The target is the transcription antitermination protein NusB from Candidatus Photodesmus katoptron.

Target sequence: MKAVSRRNARQFALQAIYSWQITRFDLAIIEKHFLSADKYEEEKYHALEPSLSMPETDVTYFRRILSGVILSHLELDRWIYPYLSRSIKDLGMMELALLRIAIYEMKYCSIPYKVVINEAIELAKLFAAEDSYKFVNGILDKVSHVQ

Starting binder sequence: ERERERERERIVESVFLKAEEKPKGREREFFYFFIYFFLKFLARNLKDEELERQISNFERERERER

The two are predicted to dock like this:
């Protein structure tokens, strides 16, 4: 029995949110681009990371995370501000996207914070700079205690 | 039609080149594939009016980040 993957959905949402943060194109346009990828595009993404496979992805969860984060990003950022020594503008774009997803999942998706943090760390190890997972873990640990 | 498609690709590419300052390492690899495929997607699927609106929004948001 094969089920669609929420883990894959987080990976695609991370890429989409990262791309949105840099380009600021409309949510709908970015979403449609990812959902309409052809076989060649899929093969290129899959070669970089095997779990980036849209056919196995929980598309509903992908859309929920992507739209939820983008539409509420200013609110999500308010949870991050207290724990930064610098402006949020100086935060790495991949680190920011990871934090936004994780906080959205904690606050709006009713996912236990320990599960959220573990998934964010795994995403950071796959897609972010070598030590980013430590920074992400530290921020999310603090945010999880303020509930 | 093909000429307009290439022109739209050039416009979007120039905007994205300024955004490239932030991506690093493995992030850059994924972002470059995104950019390449997204440019093609935009050139095929967006009218000039919509593309101009998206680029204007991008430029406005980058000014806010200063």
């Amino acid at each position: 029995m094969k089920a669609v993957s929420r883990r894959n959905a987080r990976q695609f949402a991370l890429q989409a949110i990262y791309s949105w943060q840099i380009t600021r194109f409309d949510l709908a346009i970015i979403e449609k681009h990812f959902l309409s990828a052809d076989k060649y595009e899929e093969e290129k993404y899959h070669a970089l990371e095997p779990s980036l496979s849209m056919p196995e992805t929980d598309v509903t969860y992908f859309r929920r995370i992507l739209s939820g984060v983008i539409l509420s990003h200013l609110e999500l950022d308010r949870w991050i501000y207290p724990y930064l020594s610098r402006s949020i503008k100086d935060l790495g774009m991949m680190e920011l996207a990871l934090l936004r997803i994780a906080i959205y999942e904690m606050k709006y998706c009713s996912i236990p914070y320990k599960v959220v943090i573990n998934e964010a760390i795994e995403l950071a190890k796959l897609f972010a700079a070598e030590d980013s997972y430590k920074f992400v873990n530290g921020i999310l640990d603090k945010v999880s205690h303020v509930q | 039609e093909r000429e307009r498609e290439r022109e739209r690709e050039r416009i979007v590419e120039s905007v994205f080149l300024k955004a490239e300052e932030k991506p690093k390492g493995r992030e850059r690899e994924f972002f470059y594939f995104f950019i390449y495929f997204f440019l093609k997607f935009l050139a095929r699927n967006l009218k000039d009016e919509e593309l101009e609106r998206q680029i204007s929004n991008f430029e406005r948001e980058r000014e806010r980040e200063r």

All structures and outcomes here come from computational predictions of the binding interface, not from measurements.

## Round 1

Q: What follows from changing the binder's P to K at position 23, E to D at 27, F to V at 33 and E to Y at 65?

A: The design ranks worse. In helix 2, binder E27 had hydrogen-bonded to target Y18, and binder F33 lay against target K44, Y45 and L48. The variant cannot be placed reliably, and no single substitution can be blamed.

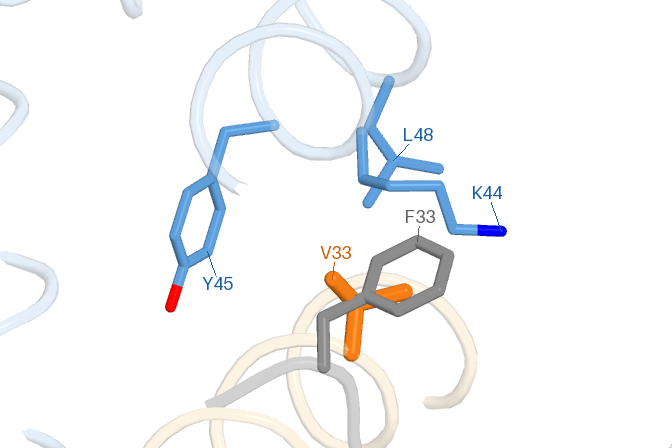
F to V at position 33, with the old side chain gray, the new one orange, and target K44, Y45 and L48 blue. These views use one predicted model apiece and draw its polar contacts as dashes; the text follows the consensus of the predictions, so the two can differ.

## Round 2

Q: How does F to R at position 30, in binder helix 2, fare?

A: It is predicted to impair binding. The ring had nestled among target Q15, L48, E49, L52 and F127. No dependable pose emerges with arginine, whose charge may suit this largely nonpolar patch poorly.

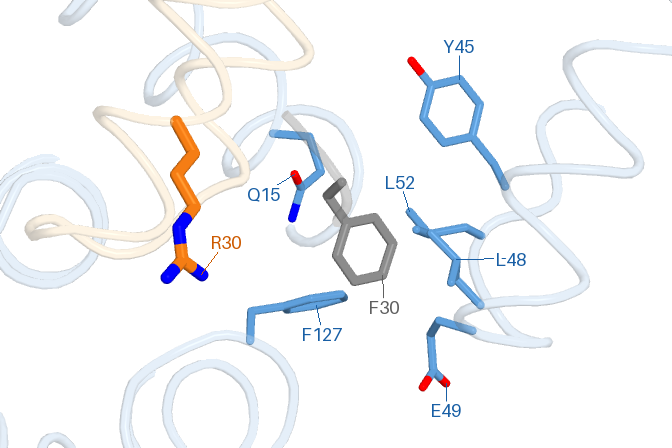
F to R at position 30, overlaid on the earlier pose, with target L48, L52 and F127.

## Round 3

Q: What about F to M at position 34 in helix 2, with R to E at 64 and R to P at 66 near the binder's end?

A: This ranks worse. Binder F34 had touched target S19, H33 and F34, while binder R66 made a backbone hydrogen bond to target K89. Losing the ring may matter, but the new pose is uncertain.

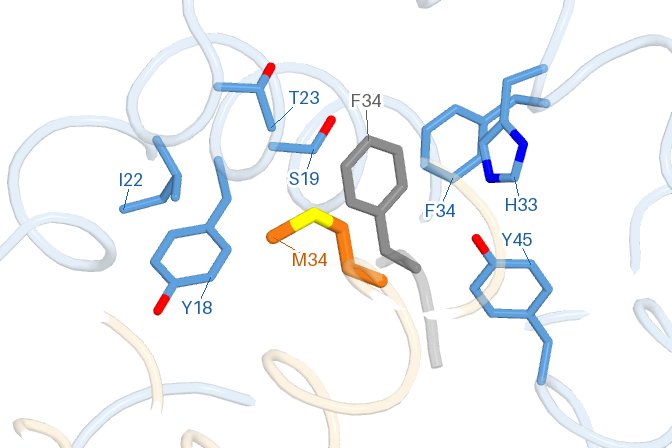
F to M at position 34, with target S19, H33, F34 and Y45.

## Round 4

Q: What does F to N at position 37, in helix 2, do?

A: Predicted binding is impaired. Phenylalanine had rested on target Y40, E41, K44 and Y45. Small, polar asparagine probably cannot cover that surface, and the variant has no trustworthy pose.

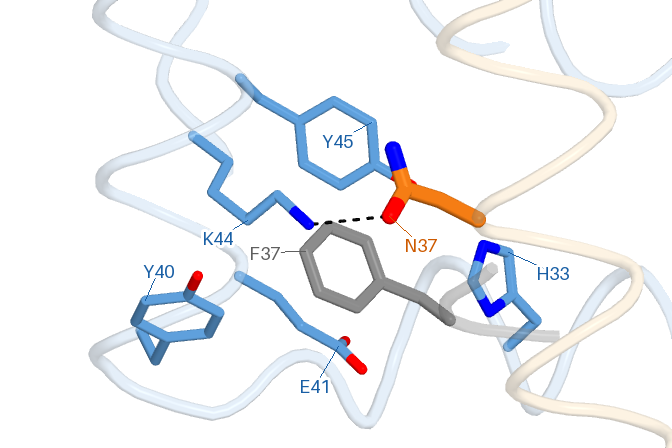
F to N at position 37, with target Y40, E41, K44 and Y45.

## Round 5

Q: How does E to Y at position 27, early in helix 2, compare?

A: It ranks about the same, so the starting design remains the running best. The pose shifts, and contact with target F127 replaces a hydrogen bond to target Y18 and contact with M94, perhaps an even trade.

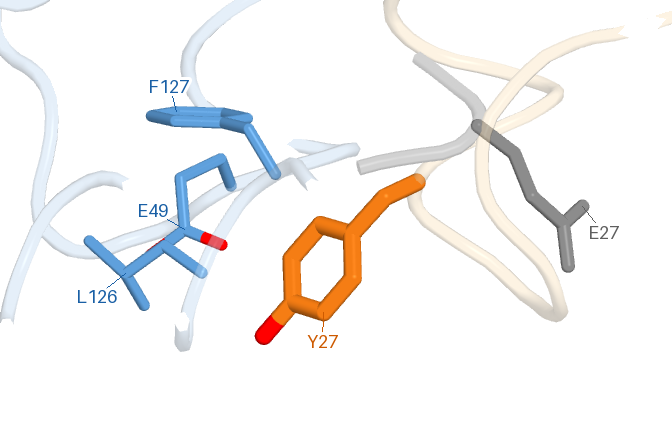
E to Y at position 27, with the old binder overlaid on the new pose beside target E49, L126 and F127.

## Round 6

Q: What comes of F to I at position 30 and F to W at 41 in helix 2, plus F to S at 58 in helix 3?

A: The trio ranks better and becomes the running best. Binder W41 reaches target S36 as well as K32 and H33, and binder S58 hydrogen-bonds to the backbone of target T23. Binder I30 retains only target F127, so gains elsewhere may outweigh a loss here.

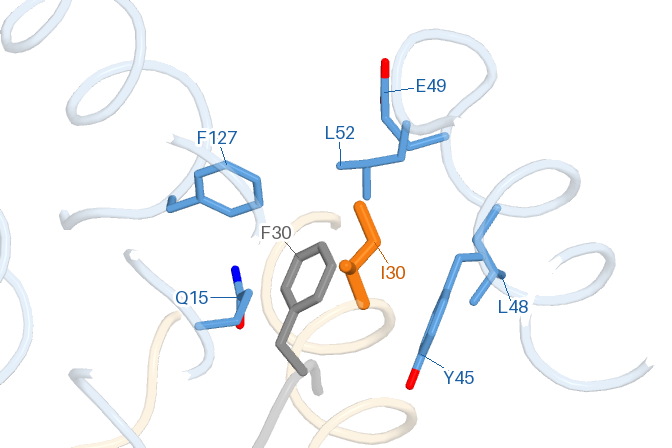
F to I at position 30, with target L48, L52 and F127.

## Round 7

Q: Where do F to L at position 38 in helix 2 and E to R at 59 in helix 3 leave the design?

A: They are predicted to improve binding and are kept. Binder L38 holds on to target H33 and exchanges S19 and I30 for F25, while binder R59 makes no lasting contact. Binder F31 regains target I22, suggesting that the helix settles differently.

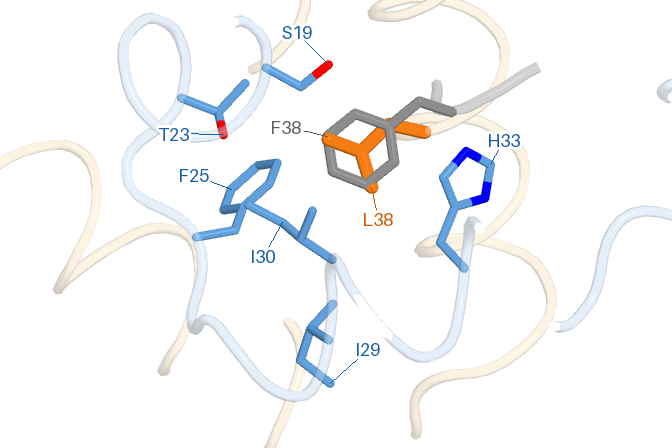
F to L at position 38, with target S19, F25, I30 and H33.

## Round 8

Q: In helix 3, what is the effect of Q to M at position 54, S to D at 58 and E to K at 61?

A: The result ranks far worse. Binder Q54's hydrogen bonds to target D26 disappear, as does binder S58's to target T23. Position 61 switches its salt bridge from target R24 to D26, apparently without making up the loss.

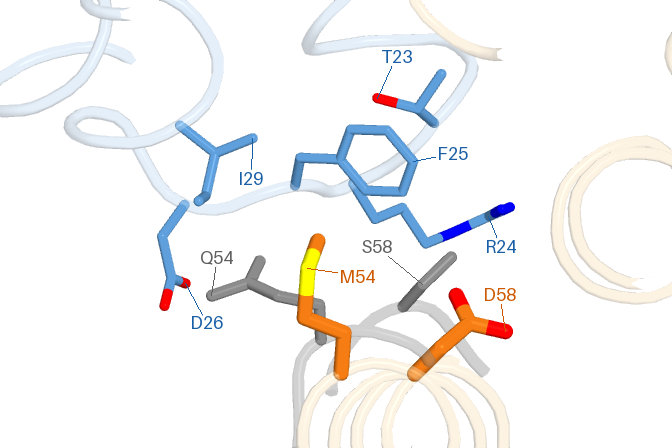
Q to M at position 54 and S to D at 58, with target T23, F25 and D26.

## Round 9

Q: What happens with A to L at loop position 19, I to F at 30, F to L at 33 and N to K at 57 in helix 3?

A: Predicted binding improves, giving a new running best. Binder L19 meets target I22, the restored binder F30 recovers target E49 and L52, and binder K57 adds a salt bridge to target D26. Binder L33 keeps the former ring's partners. The credit cannot be divided among them.

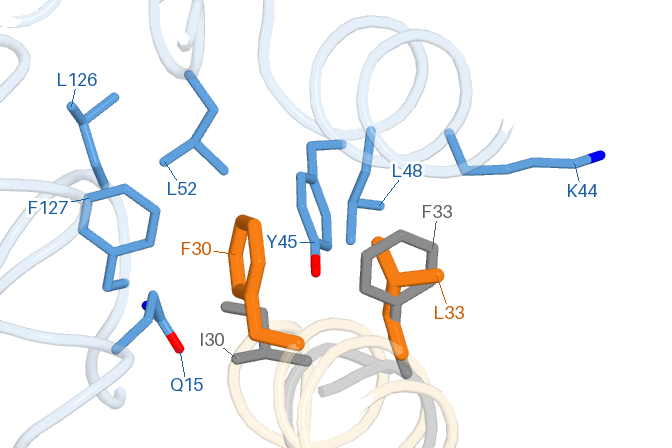
I to F at position 30 and F to L at 33, with target K44, L48, L52 and F127.

## Round 10

Q: How do E to K at position 27, L to I at 33, F to W at 37 and K to R at 57 fare?

A: Together they rank far worse. Binder K27 loses the hydrogen bond to target Y18, binder I33 only grazes target L48, and binder R57 lacks the bond to target R24's backbone. Binder W37 keeps the same partners, so the cost may lie elsewhere.

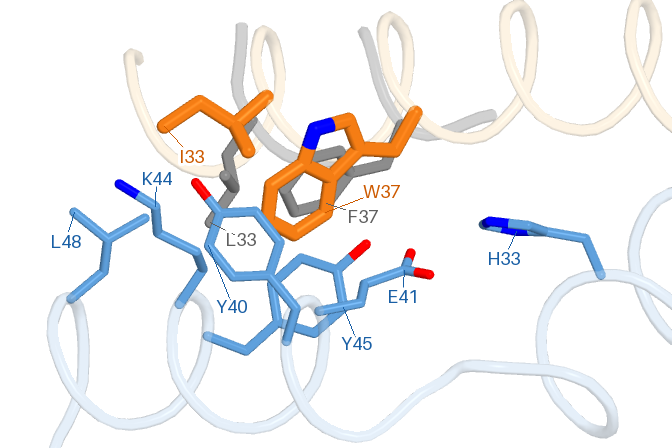
F to W at position 37 and L to I at 33, with target Y40, K44, Y45 and L48.

## Round 11

Q: What results from F to M at position 34, L to F at 38 and Q to R at 54?

A: They are predicted to impair binding severely. Binder F34 and L38 had covered nonpolar target residues including F12 and F25, and binder Q54 hydrogen-bonded to target D26. The new placement is too uncertain to show what survives.

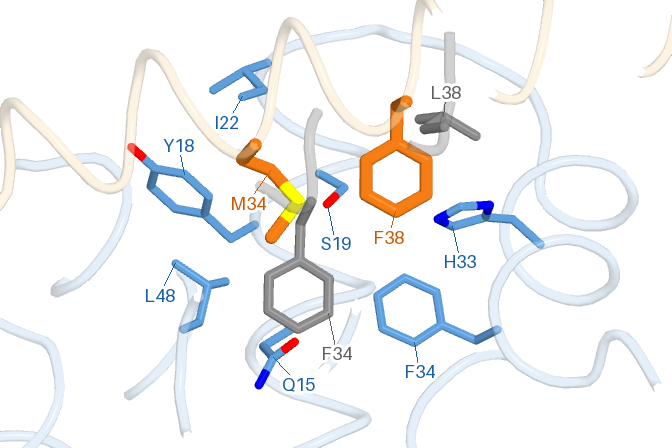
F to M at position 34 and L to F at 38, with target Q15, H33 and F34.

## Round 12

Q: What about L to Q at loop position 19 with F to L at 31 in helix 2?

A: The pair ranks far worse. Binder Q19 still touches target I22, but binder L31 keeps only target Y18 and lets go of I22. Poorer nonpolar cover for that isoleucine is a plausible cause.

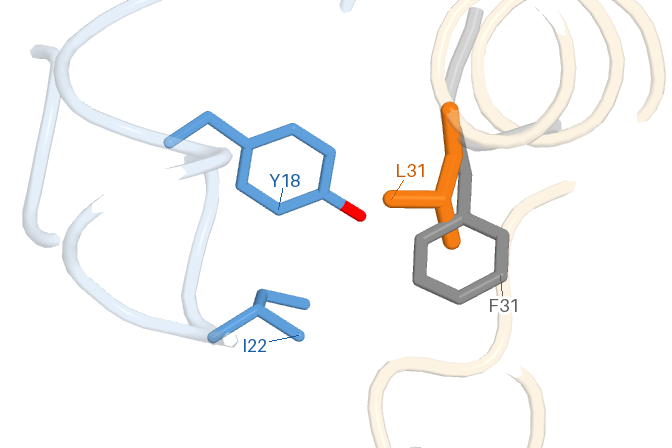
F to L at position 31, with target Y18 and I22.

## Round 13

Q: How does the binder respond to E to Q at loop position 21, with F to Y at 34 and I to L at 35 in helix 2?

A: It ranks worse. Binder Q21 only brushes target I22 and M93, and binder L35 slips off target S19 and I22. Binder Y34 trades target F12, F34 and L52 for A16, S19 and H33, possibly to accommodate its hydroxyl.

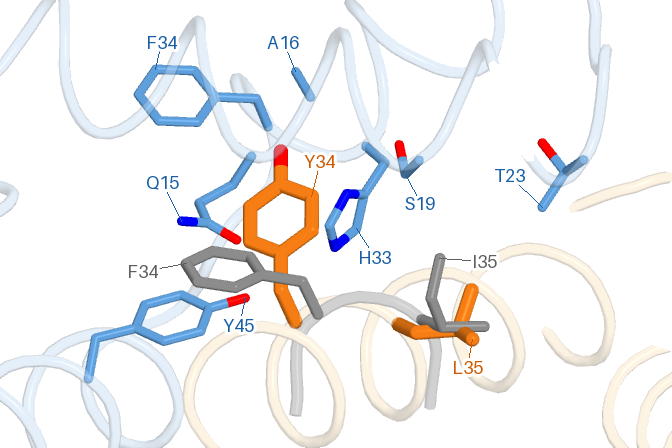
F to Y at position 34 and I to L at 35, with target A16, S19, H33 and Y45.

## Round 14

Q: What do L to I at position 38 and R to E at 62, in helices 2 and 3, bring?

A: Predicted binding is greatly impaired. Binder I38 keeps target F25 and H33 but loses I30, and position 62 had little contact to lose. Binder E21 and R26 also shed contacts, though these changes do not clearly explain so large a drop.

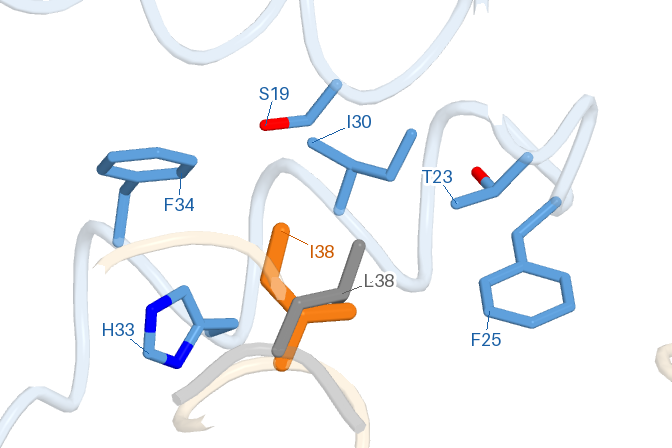
L to I at position 38, with target F25, I30 and H33.

## Round 15

Q: What follows from F to R at position 37, in helix 2?

A: This ranks far worse. Arginine leaves the patch around target Y40 and Y45 to bond with target Q15 and E49. The pose shifts and the binder's loop loses target I22, suggesting that new polar bonds cannot replace the ring's packing.

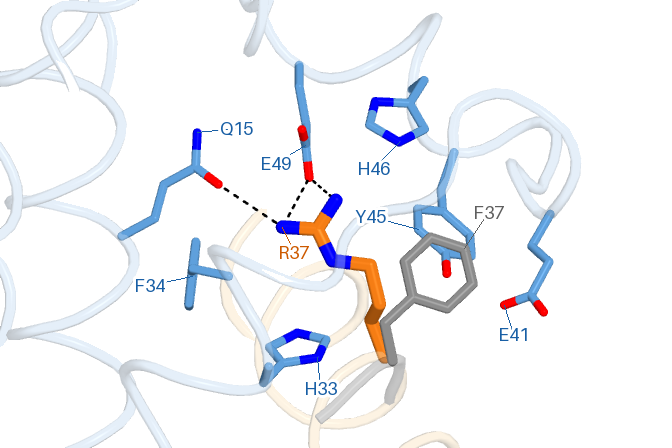
F to R at position 37, with target Q15, Y45 and E49.

## Round 16

Q: How do L to T at position 38 and Q to E at 54 compare with the running best?

A: They rank far worse. No reliable pose is found, but threonine offers target F25 and I30 less nonpolar surface, and glutamate may repel target D26, which glutamine had hydrogen-bonded.

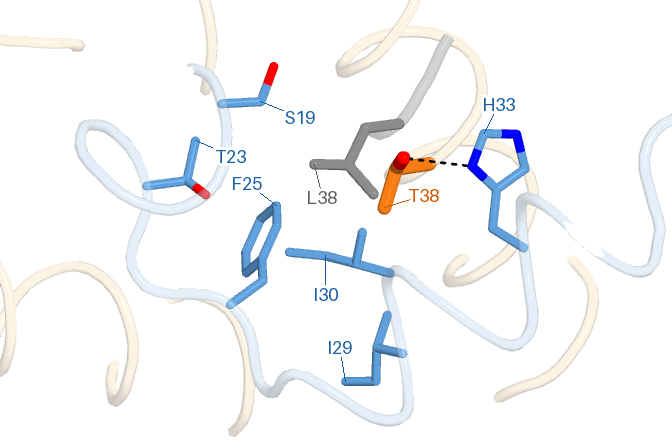
L to T at position 38, with target F25, I30 and H33.

## Round 17

Q: What does V to F at position 15, in helix 1, do?

A: It is predicted to improve binding and is carried forward. Valine made no stable contact, whereas the larger ring reaches target F25. Binder I55 now touches that residue too, probably enclosing it more fully.

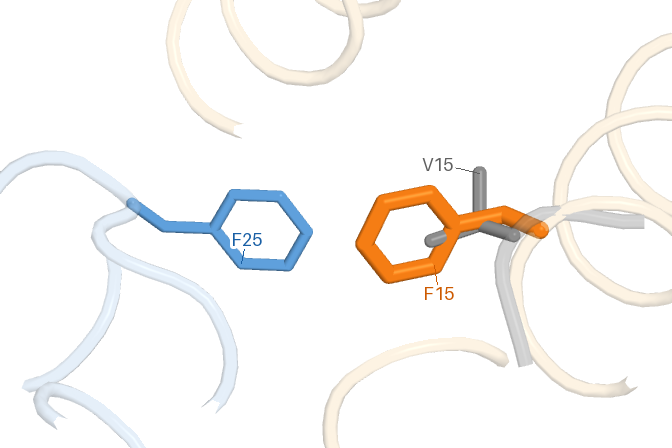
V to F at position 15, with target F25.

## Round 18

Q: How does K to L at loop position 22 fare?

A: It ranks far worse. Unlike lysine, leucine contacts target I22, but binder L19 and E21 lose that partner and binder F34 loses target F12. The new contact seems to displace more useful ones.

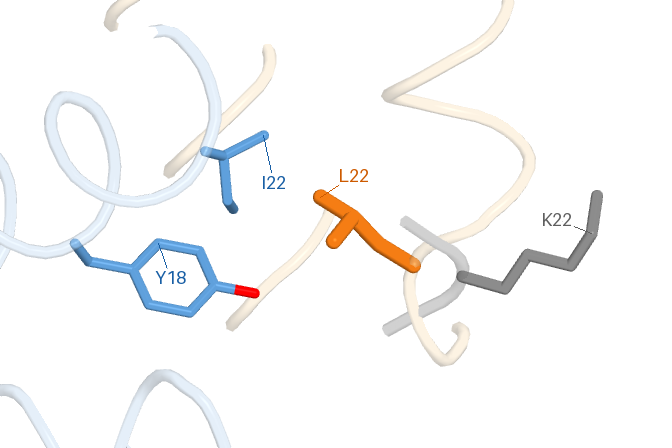
K to L at position 22, with target Y18 and I22.

## What the predictions favor

The overall best design comes from round 17 and ranks far better than the start. It carries F15, L19, L33, L38, W41, K57, S58 and R59, with F30 restored.

Final binder sequence: ERERERERERIVESFFLKLEEKPKGREREFFYLFIYFLLKWLARNLKDEELERQISKSRRERERER

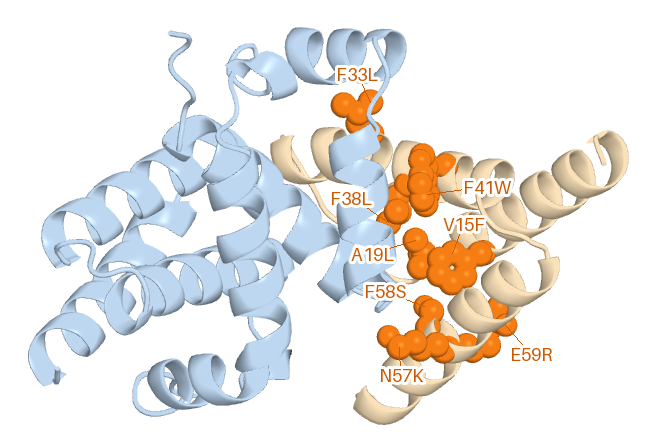
The final complex, with the target pale blue, the binder pale orange and side chains that differ from the start as orange spheres.

The predictions favor a nonpolar face on binder helix 2, with rings at 30, 31, 34 and 37 against target residues including F12, Y18, Y45, L48 and F127. Leucine serves at binder positions 33 and 38, and binder F15 and L19 extend the cover to target F25 and I22. Along target T23 to D26, the favored partners are polar: binder Q54 and S58 for hydrogen bonds, and K57 and E61 for salt bridges.

Single substitutions argue against arginine at binder position 30, arginine or asparagine at 37, and leucine at 22. Combined substitutions suggest, less firmly, avoiding replacements for binder F31, F34 and Q54, and beta-branched side chains at 38.